# Fitting a minibinder to an archaeal nucleotide hydrolase

The binder covered a patch of helix and neighbouring loops on an archaeal 2'-deoxynucleoside 5'-phosphate N-hydrolase 1. Lysine and arginine side chains shared this surface with glutamines, alanines and a glutamate.

Target sequence: MNRTRRVFFSCSMRGGYSRVKQAELRKIPDMIEELDLELLSRHQTQANFAERESRLTNQQIHDRDYRWLEEADLVIAEITNPSLGVGAEIADAIHLKLPVLAVYKREYEDQISAYIRGKPGVVSRAYSDHGELKERIREFIQQEKPADSKVKSGLASLQFLY

Starting binder, 78 residues: GLTKAEIGKKAGDLALEIEEKSPPELKPLLSRLQDAAEEYEFTQSPEAFKELKKVAKEVEKKVDPNDPDLQELKELLK

Computed backbone of the complex, before any changes:
Amino acid sequence: MNRTRRVFFSCSMRGGYSRVKQAELRKIPDMIEELDLELLSRHQTQANFAERESRLTNQQIHDRDYRWLEEADLVIAEITNPSLGVGAEIADAIHLKLPVLAVYKREYEDQISAYIRGKPGVVSRAYSDHGELKERIREFIQQEKPADSKVKSGLASLQFLY
Amino acid sequence: GLTKAEIGKKAGDLALEIEEKSPPELKPLLSRLQDAAEEYEFTQSPEAFKELKKVAKEVEKKVDPNDPDLQELKELLK
């Protein structure tokens, strides 16, 4: 009946300013999949990510990521590391009417973008460790029930066939 | 064999595992290890590898020598 929901995971992929280290960020895709969700942007955890990205034009990167947003059922964003790209993806997700969960390390709360946290349609939650983070994600996906319009649209189409 | 980027990625993962088992006073040192691992993962430079090995040796002095994550890190960076 209900297909596996597809997640676009948004996070800062390049560091130097890492409040949250890449090794920590790489655990989140696994956590998402442990919750029986399908991850659209799995490439973010691959060791050769920077090399593969350097082969693409900026437009190719944008178009790929935007297509993933269009295919997503929901967005999870880690916003502790400052990132223009994550902010842009959140804004696009809200424009696309996607459910958005934005998570951040509690110790950095005073440094997290107020504009993002205050954006209508964005659910923002603090976390201190990965156990709490997983609970925040689980709470979010339970609030976003499988009766979303995408499932209902498929049923309405079947009615026209009879 | 692992590529240089894969070595950096795995070193960073091991550094996090060690940090999660370490007393809080070791967090700054293990943060430096993770930073050095990330630098090697992304640049793959000989200078980044030398720094990664240097910080890993500092960690070795302060972590349980029988820690399997430490043993794996040492083998990885030979």

All structures and outcomes here were computed, so a prediction rather than an assay decided how each variant fared.

At the start, the binder's first helix lay against target A23, E24, R26, K27 and A47, while its second met target K21, Q22 and R26. Each variant was made from the best design so far, the incumbent, and compared with it. Replacements were carried forward only when the variant became the new incumbent.

## The second helix and target K21 and Q22

The first variant combined D35S and E38L, and predicted affinity decreased sharply. Binder D35 had formed a salt bridge with target K21, and binder E38 had hydrogen-bonded to the backbone of target Q22. Serine lacks the charge and a leucine side chain cannot hydrogen-bond, so either could have been responsible, but the variant could not be placed reliably on the target.

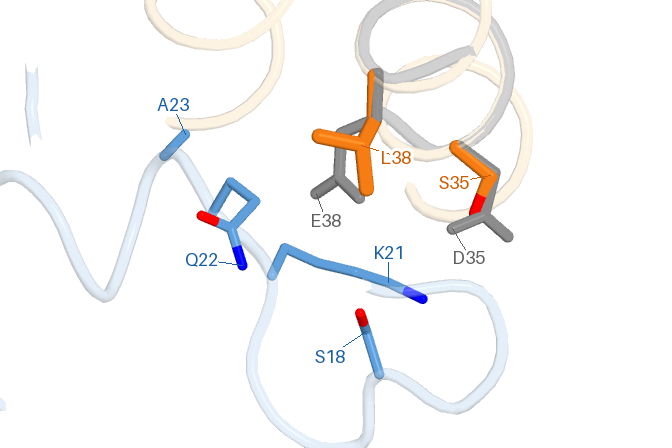
D35S and E38L laid onto the earlier pose near target K21 and Q22, with old side chains gray, new ones orange and target residues blue. Here and below, any dashes link polar atoms that lie close in one sampled model; the text follows the consensus of the predictions, so the two can differ.

Pairing E17Y with F42R brought a large decrease in predicted affinity. Binder E17 had paired with target K27, and binder F42 had rested against target Q22. No dependable binding arrangement emerged, and this variant alone could not separate the two replacements.

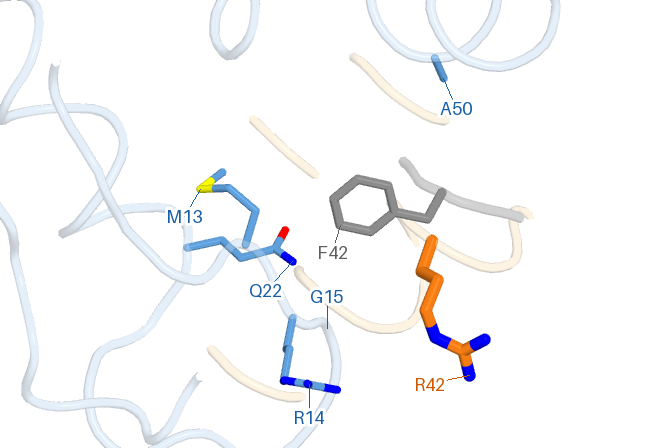
F42R near target M13, R14 and Q22.

With S31D and F42R, predicted affinity increased, and this variant became the incumbent. Binder S31 had only grazed target K21, whereas D31 settled against it, plausibly helped by their opposite charges. Binder R42 kept no stable contact, while binder A5 and K9 gained contacts with target N48 and Q46, respectively. That F42R was tolerated here cast suspicion on the bulky tyrosine in the previous variant, although S31D might have offset a cost.

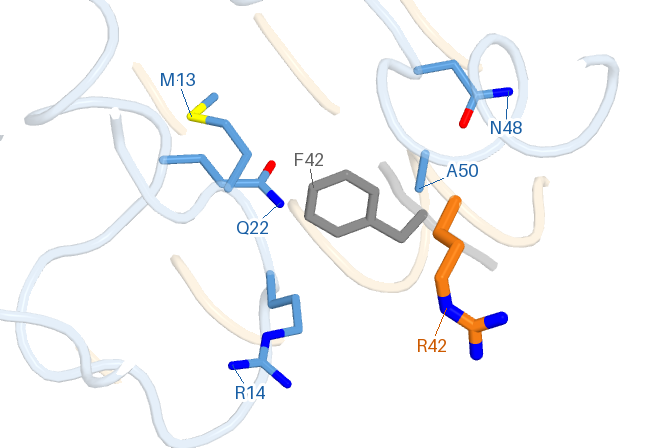
F42R near target R14, Q22 and N48.

D35H and E38S together decreased predicted affinity steeply. They removed the carboxylates that had engaged target K21 and the backbone of target Q22, and the binder's placement became uncertain. As in the first variant, this suggested that at least one of these acids mattered.

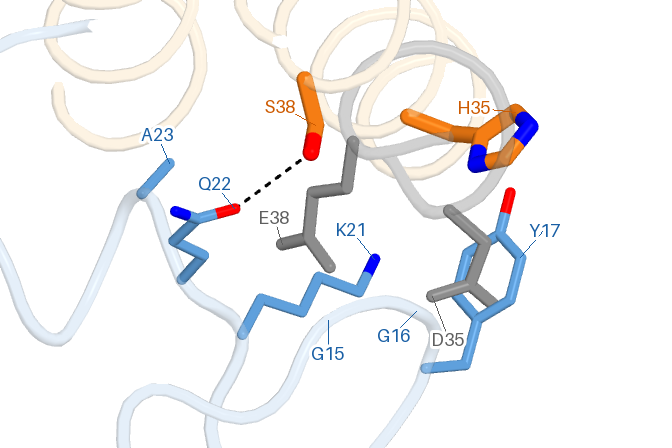
D35H and E38S near target Y17, K21 and Q22.

## Both helices along target K21 to K27

After E17D and E20K, predicted affinity was essentially unchanged, and the incumbent stayed. Both binder glutamates had formed salt bridges with target K27; D17 made no lasting contact, and K20 only brushed that lysine. Target R26 also lost its bonds to binder K9 and D13 while gaining a bridge to binder E41. The bridges to target K27 therefore appeared dispensable.

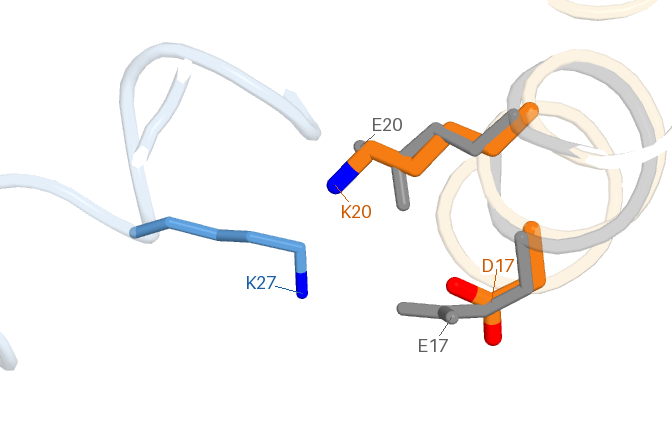
E17D and E20K beside target K27.

L30F increased predicted affinity and was carried forward. Neither leucine nor phenylalanine at this second-helix position touched the target consistently, so the contacts did not explain the gain. An effect on the binder's own packing was one possibility.

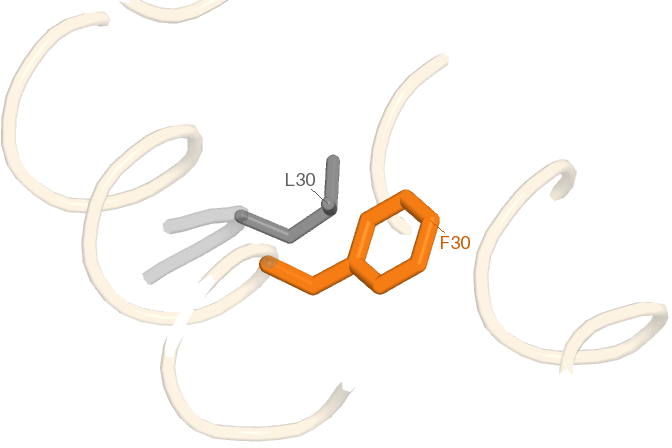
L30F, with no target residue close enough to be drawn.

Combining D13H with D35E caused a large decrease in predicted affinity. Binder D13 had bridged to target R26. In this incumbent, binder D35 had paired with target K21 and also lain against target Y17, hydrogen-bonding to its backbone. Histidine put a ring in place of a small acid, and glutamate kept the charge with a longer reach. Without a trustworthy model of the complex, the cause remained open.

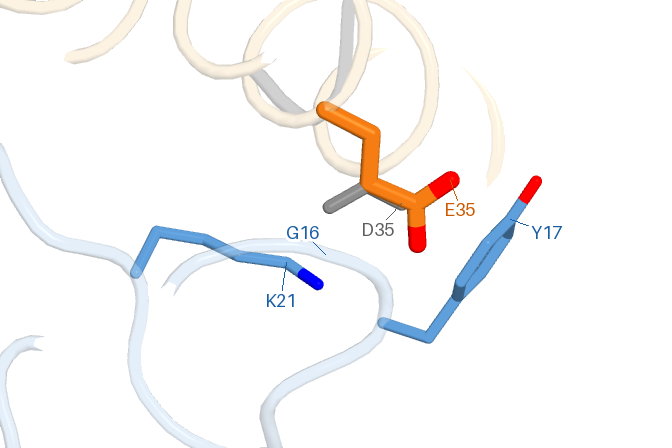
D35E laid onto the earlier pose near target G16, Y17 and K21.

D13W alone decreased predicted affinity markedly. The salt bridge to target R26 gave way to a glancing contact with target A23. Binder K9 lost its backbone hydrogen bond to target R26 and its contact with Q46, bonding instead to the backbone of target T45, while binder E41 paired with R26. Since the D13 bridge had vanished harmlessly in the E17D and E20K variant, tryptophan's bulk probably contributed.

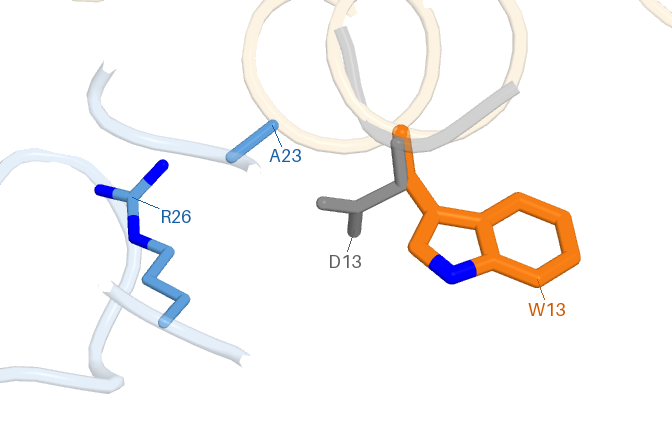
D13W beside target A23 and R26.

With Q34I, in the second helix, predicted affinity decreased greatly. Both side chains lay against target K21, so the contacts offered no clear explanation. Isoleucine lacks glutamine's amide and branches close to the backbone, either of which might have mattered.

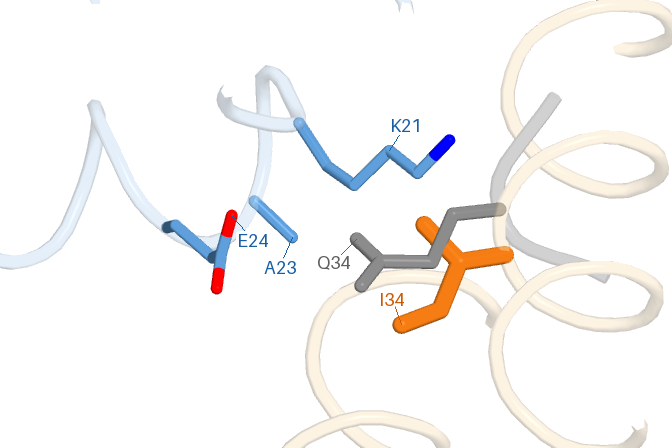
Q34I near target K21, A23 and E24.

## Around target R26 and its flanking loops

K9E and R32K increased predicted affinity, and both entered the incumbent. Binder K9 had held a positive charge close to target R26. E9 formed a salt bridge there instead, kept the hydrogen bond from its own backbone to R26, and added one to the backbone of target A47. Binder position 32 had no regular target contact before or after, and binder E41 gained a bridge to target R14. Relief of charge repulsion was a plausible reason, though neither replacement was tested alone.

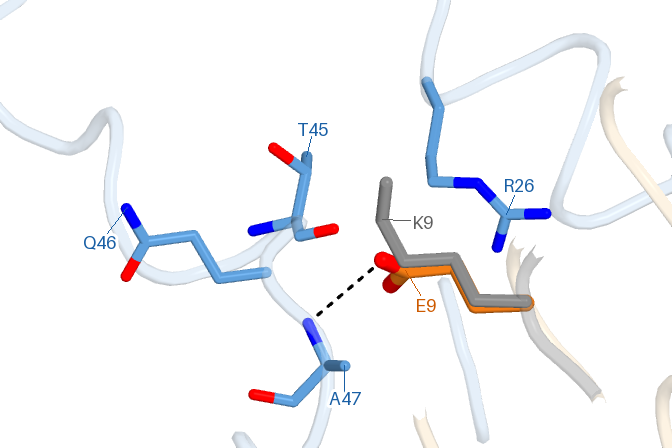
K9E among target R26, T45, Q46 and A47.

Q34E produced a steep decrease in predicted affinity. Glutamate still leaned on target K21 but formed no salt bridge with it. Elsewhere, binder E20 paired with target K27, binder D35 met target Y17, and binder E41 lost target R14. Taken with Q34I, this hinted that the position preferred a neutral amide, even beside a lysine.

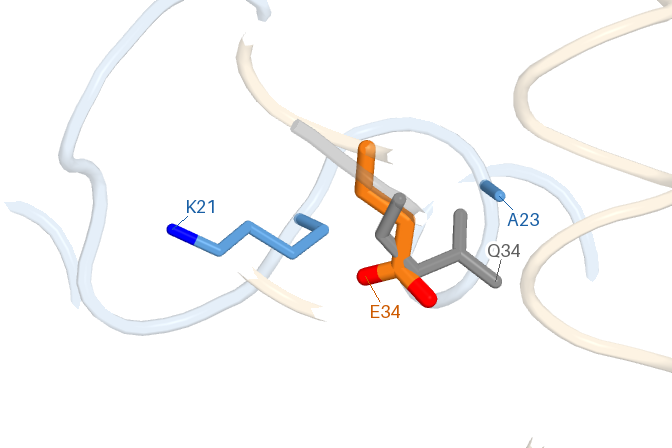
Q34E beside target K21 and A23.

When L16Q was combined with E41G, predicted affinity decreased heavily. Binder L16 had nestled against target A23, E24 and K27, but Q16 retained only K27. Binder G41 could not bridge to target R14. Poorer nonpolar packing and glycine's tendency to loosen a helix were both possible causes.

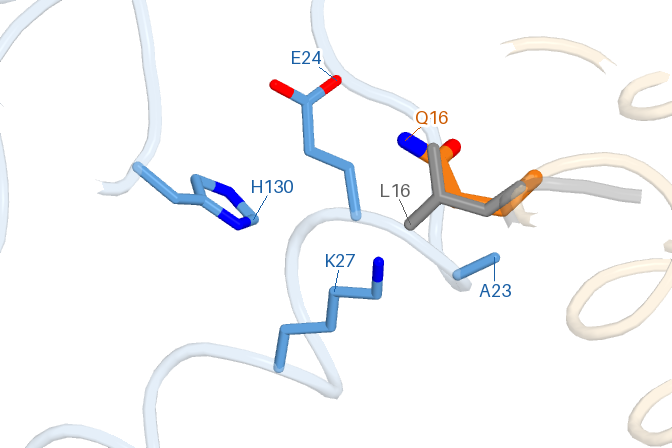
L16Q near target A23, E24, K27 and H130.

On its own, E38S decreased predicted affinity sharply. Binder E38 had lain against target Q22 and hydrogen-bonded to its backbone, whereas serine merely skimmed target G16 and Q22. The bridge from binder E41 to target R14 also disappeared. Serine was probably too short to supply the backbone bond, a loss that could also have contributed to both earlier results at this position.

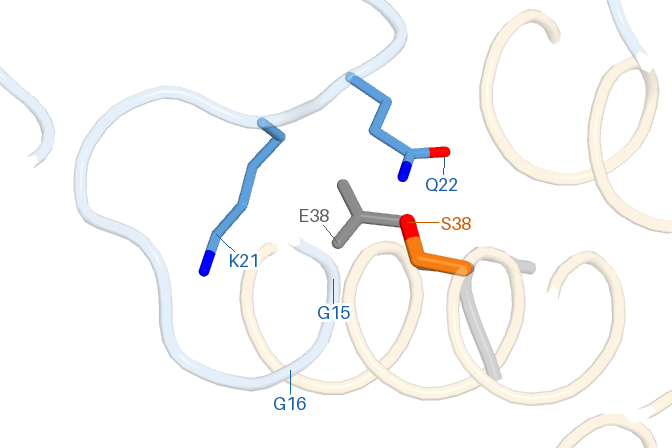
E38S near target G15, G16, K21 and Q22.

## The target-facing side of the first helix

E6H with E9D gave a large decrease in predicted affinity. Binder E6 had rested on target A47, which H6 scarcely reached. Binder D9 kept its bonds to target R26 but lost A47 altogether. Binder D35 and E38 gained hydrogen bonds to the backbones of target Y17 and G16, respectively, and binder E41 lost target R14. Withdrawal from the A47 loop may have been the cost, and both replacements were involved in it.

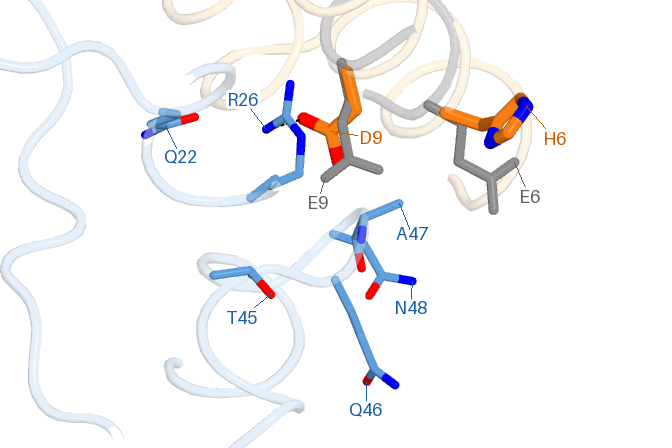
E6H and E9D near target R26, Q46, A47 and N48.

For G12D plus E38D, predicted affinity decreased substantially. Binder G12 had hardly met target A23 and R26, while D12 pressed against A23, hydrogen-bonded to its backbone and bridged to R26. The shorter binder D38 still touched target Q22 but lost the backbone hydrogen bond, and binder E41 lost target R14. The result fitted a need for glutamate's reach at position 38, though crowding at position 12 was also possible.

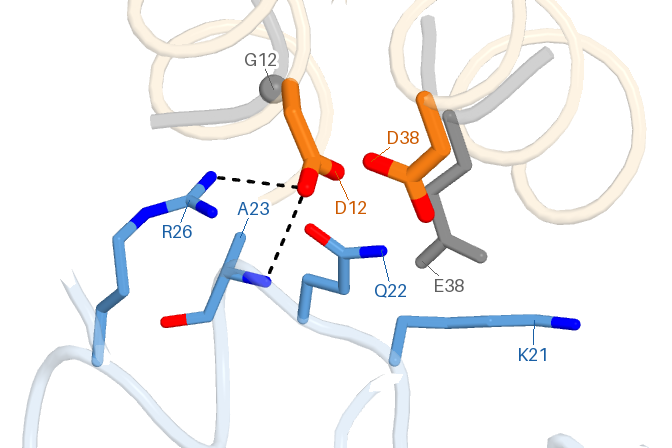
G12D and E38D near target K21, Q22, A23 and R26.

G12N and L16G decreased predicted affinity by a wide margin. They added a side chain close to target A23 and R26 and removed the leucine that had covered target A23, E24 and K27. The modelled complex was too uncertain to show new contacts, so lost packing was only one candidate explanation.

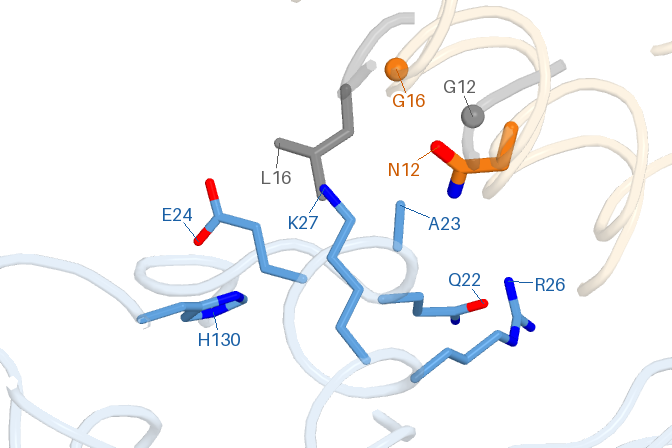
G12N and L16G near target A23, E24, R26 and K27.

E9M left predicted affinity about level, and the incumbent kept E9. Methionine preserved the binder's backbone hydrogen bond to target R26 and lay along target R26, Q46 and A47. It gave up the salt bridge and the bond to the A47 backbone, and binder E41 again lost target R14. A flexible, uncharged chain apparently sufficed, suggesting that removing the original positive charge may have mattered more than adding a negative one.

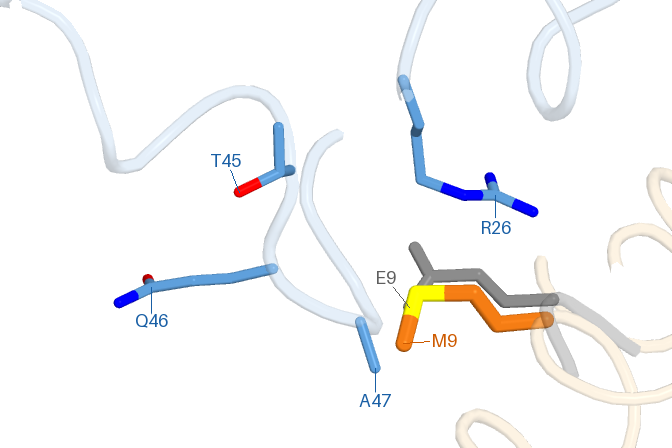
E9M among target R26, T45, Q46 and A47.

With E9W, predicted affinity decreased. Tryptophan kept the backbone hydrogen bond to target R26 and touched R26 and A47, but it lost the same polar interactions as methionine without gaining target Q46. Its rigid ring may have fitted this space less well than a flexible chain.

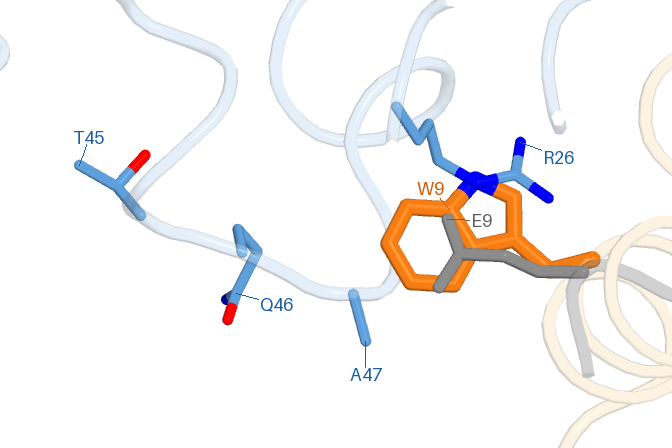
E9W among target R26, T45, Q46 and A47.

L16I led to a large decrease in predicted affinity. Like leucine, isoleucine contacted target A23, E24 and K27. Binder E38 gained a bond to the backbone of target G16, and binder E41 lost target R14, a loss that E9M had tolerated. The contacts thus left the result unexplained, although branching next to the backbone might have disturbed the helix or its close fit.

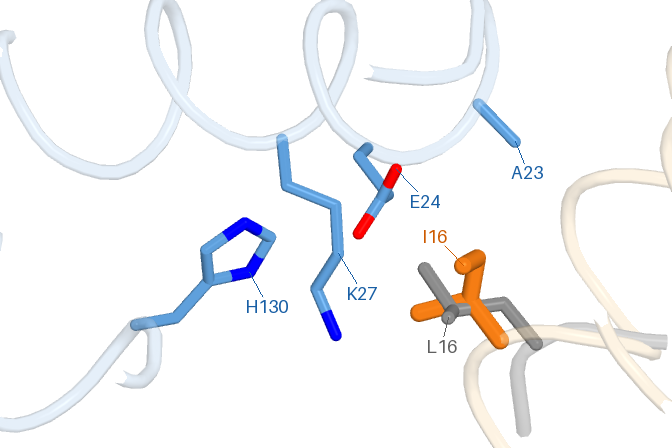
L16I near target A23, E24, K27 and H130.

## The interface as a whole

The best design carried K9E, L30F, S31D, R32K and F42R, and its predicted affinity was far higher than that of the starting binder.

Final binder: GLTKAEIGEKAGDLALEIEEKSPPELKPLFDKLQDAAEEYERTQSPEAFKELKKVAKEVEKKVDPNDPDLQELKELLK

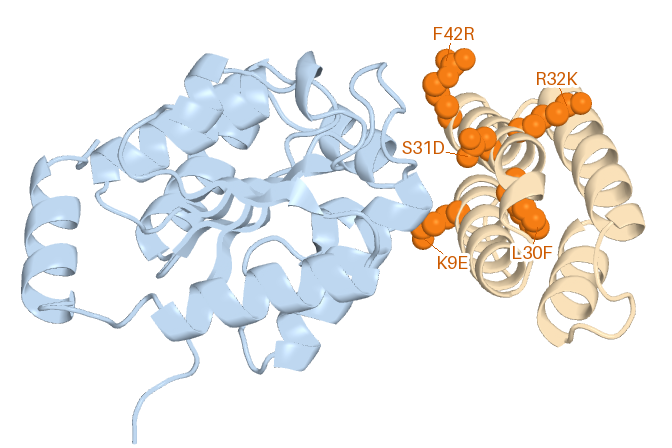
The final complex, with the target pale blue, the binder pale orange and side chains that differ from the start as orange spheres.

On the binder's first helix, the predictions favored leucine at position 16 against target A23, E24 and K27, and aspartate at 13 facing target R26. Position 9, between target R26 and A47, did best with a long, flexible side chain lacking positive charge, either glutamate or methionine. Salt bridges to target K27 and R14 seemed less important.

On the second helix, they favored glutamate at 38 to reach the backbone of target Q22, and glutamine at 34 beside target K21. Aspartates at binder positions 31 and 35 also suited that lysine, though the evidence came only from paired replacements. Phenylalanine at 30 helped without a steady contact.

The predictions argued against tryptophan at binder positions 9 and 13, a shorter side chain at 38, and even conservative-looking replacements at 16 and 34. In these models, the positively charged patch welcomed acids, but side-chain length and shape appeared to count as much as charge.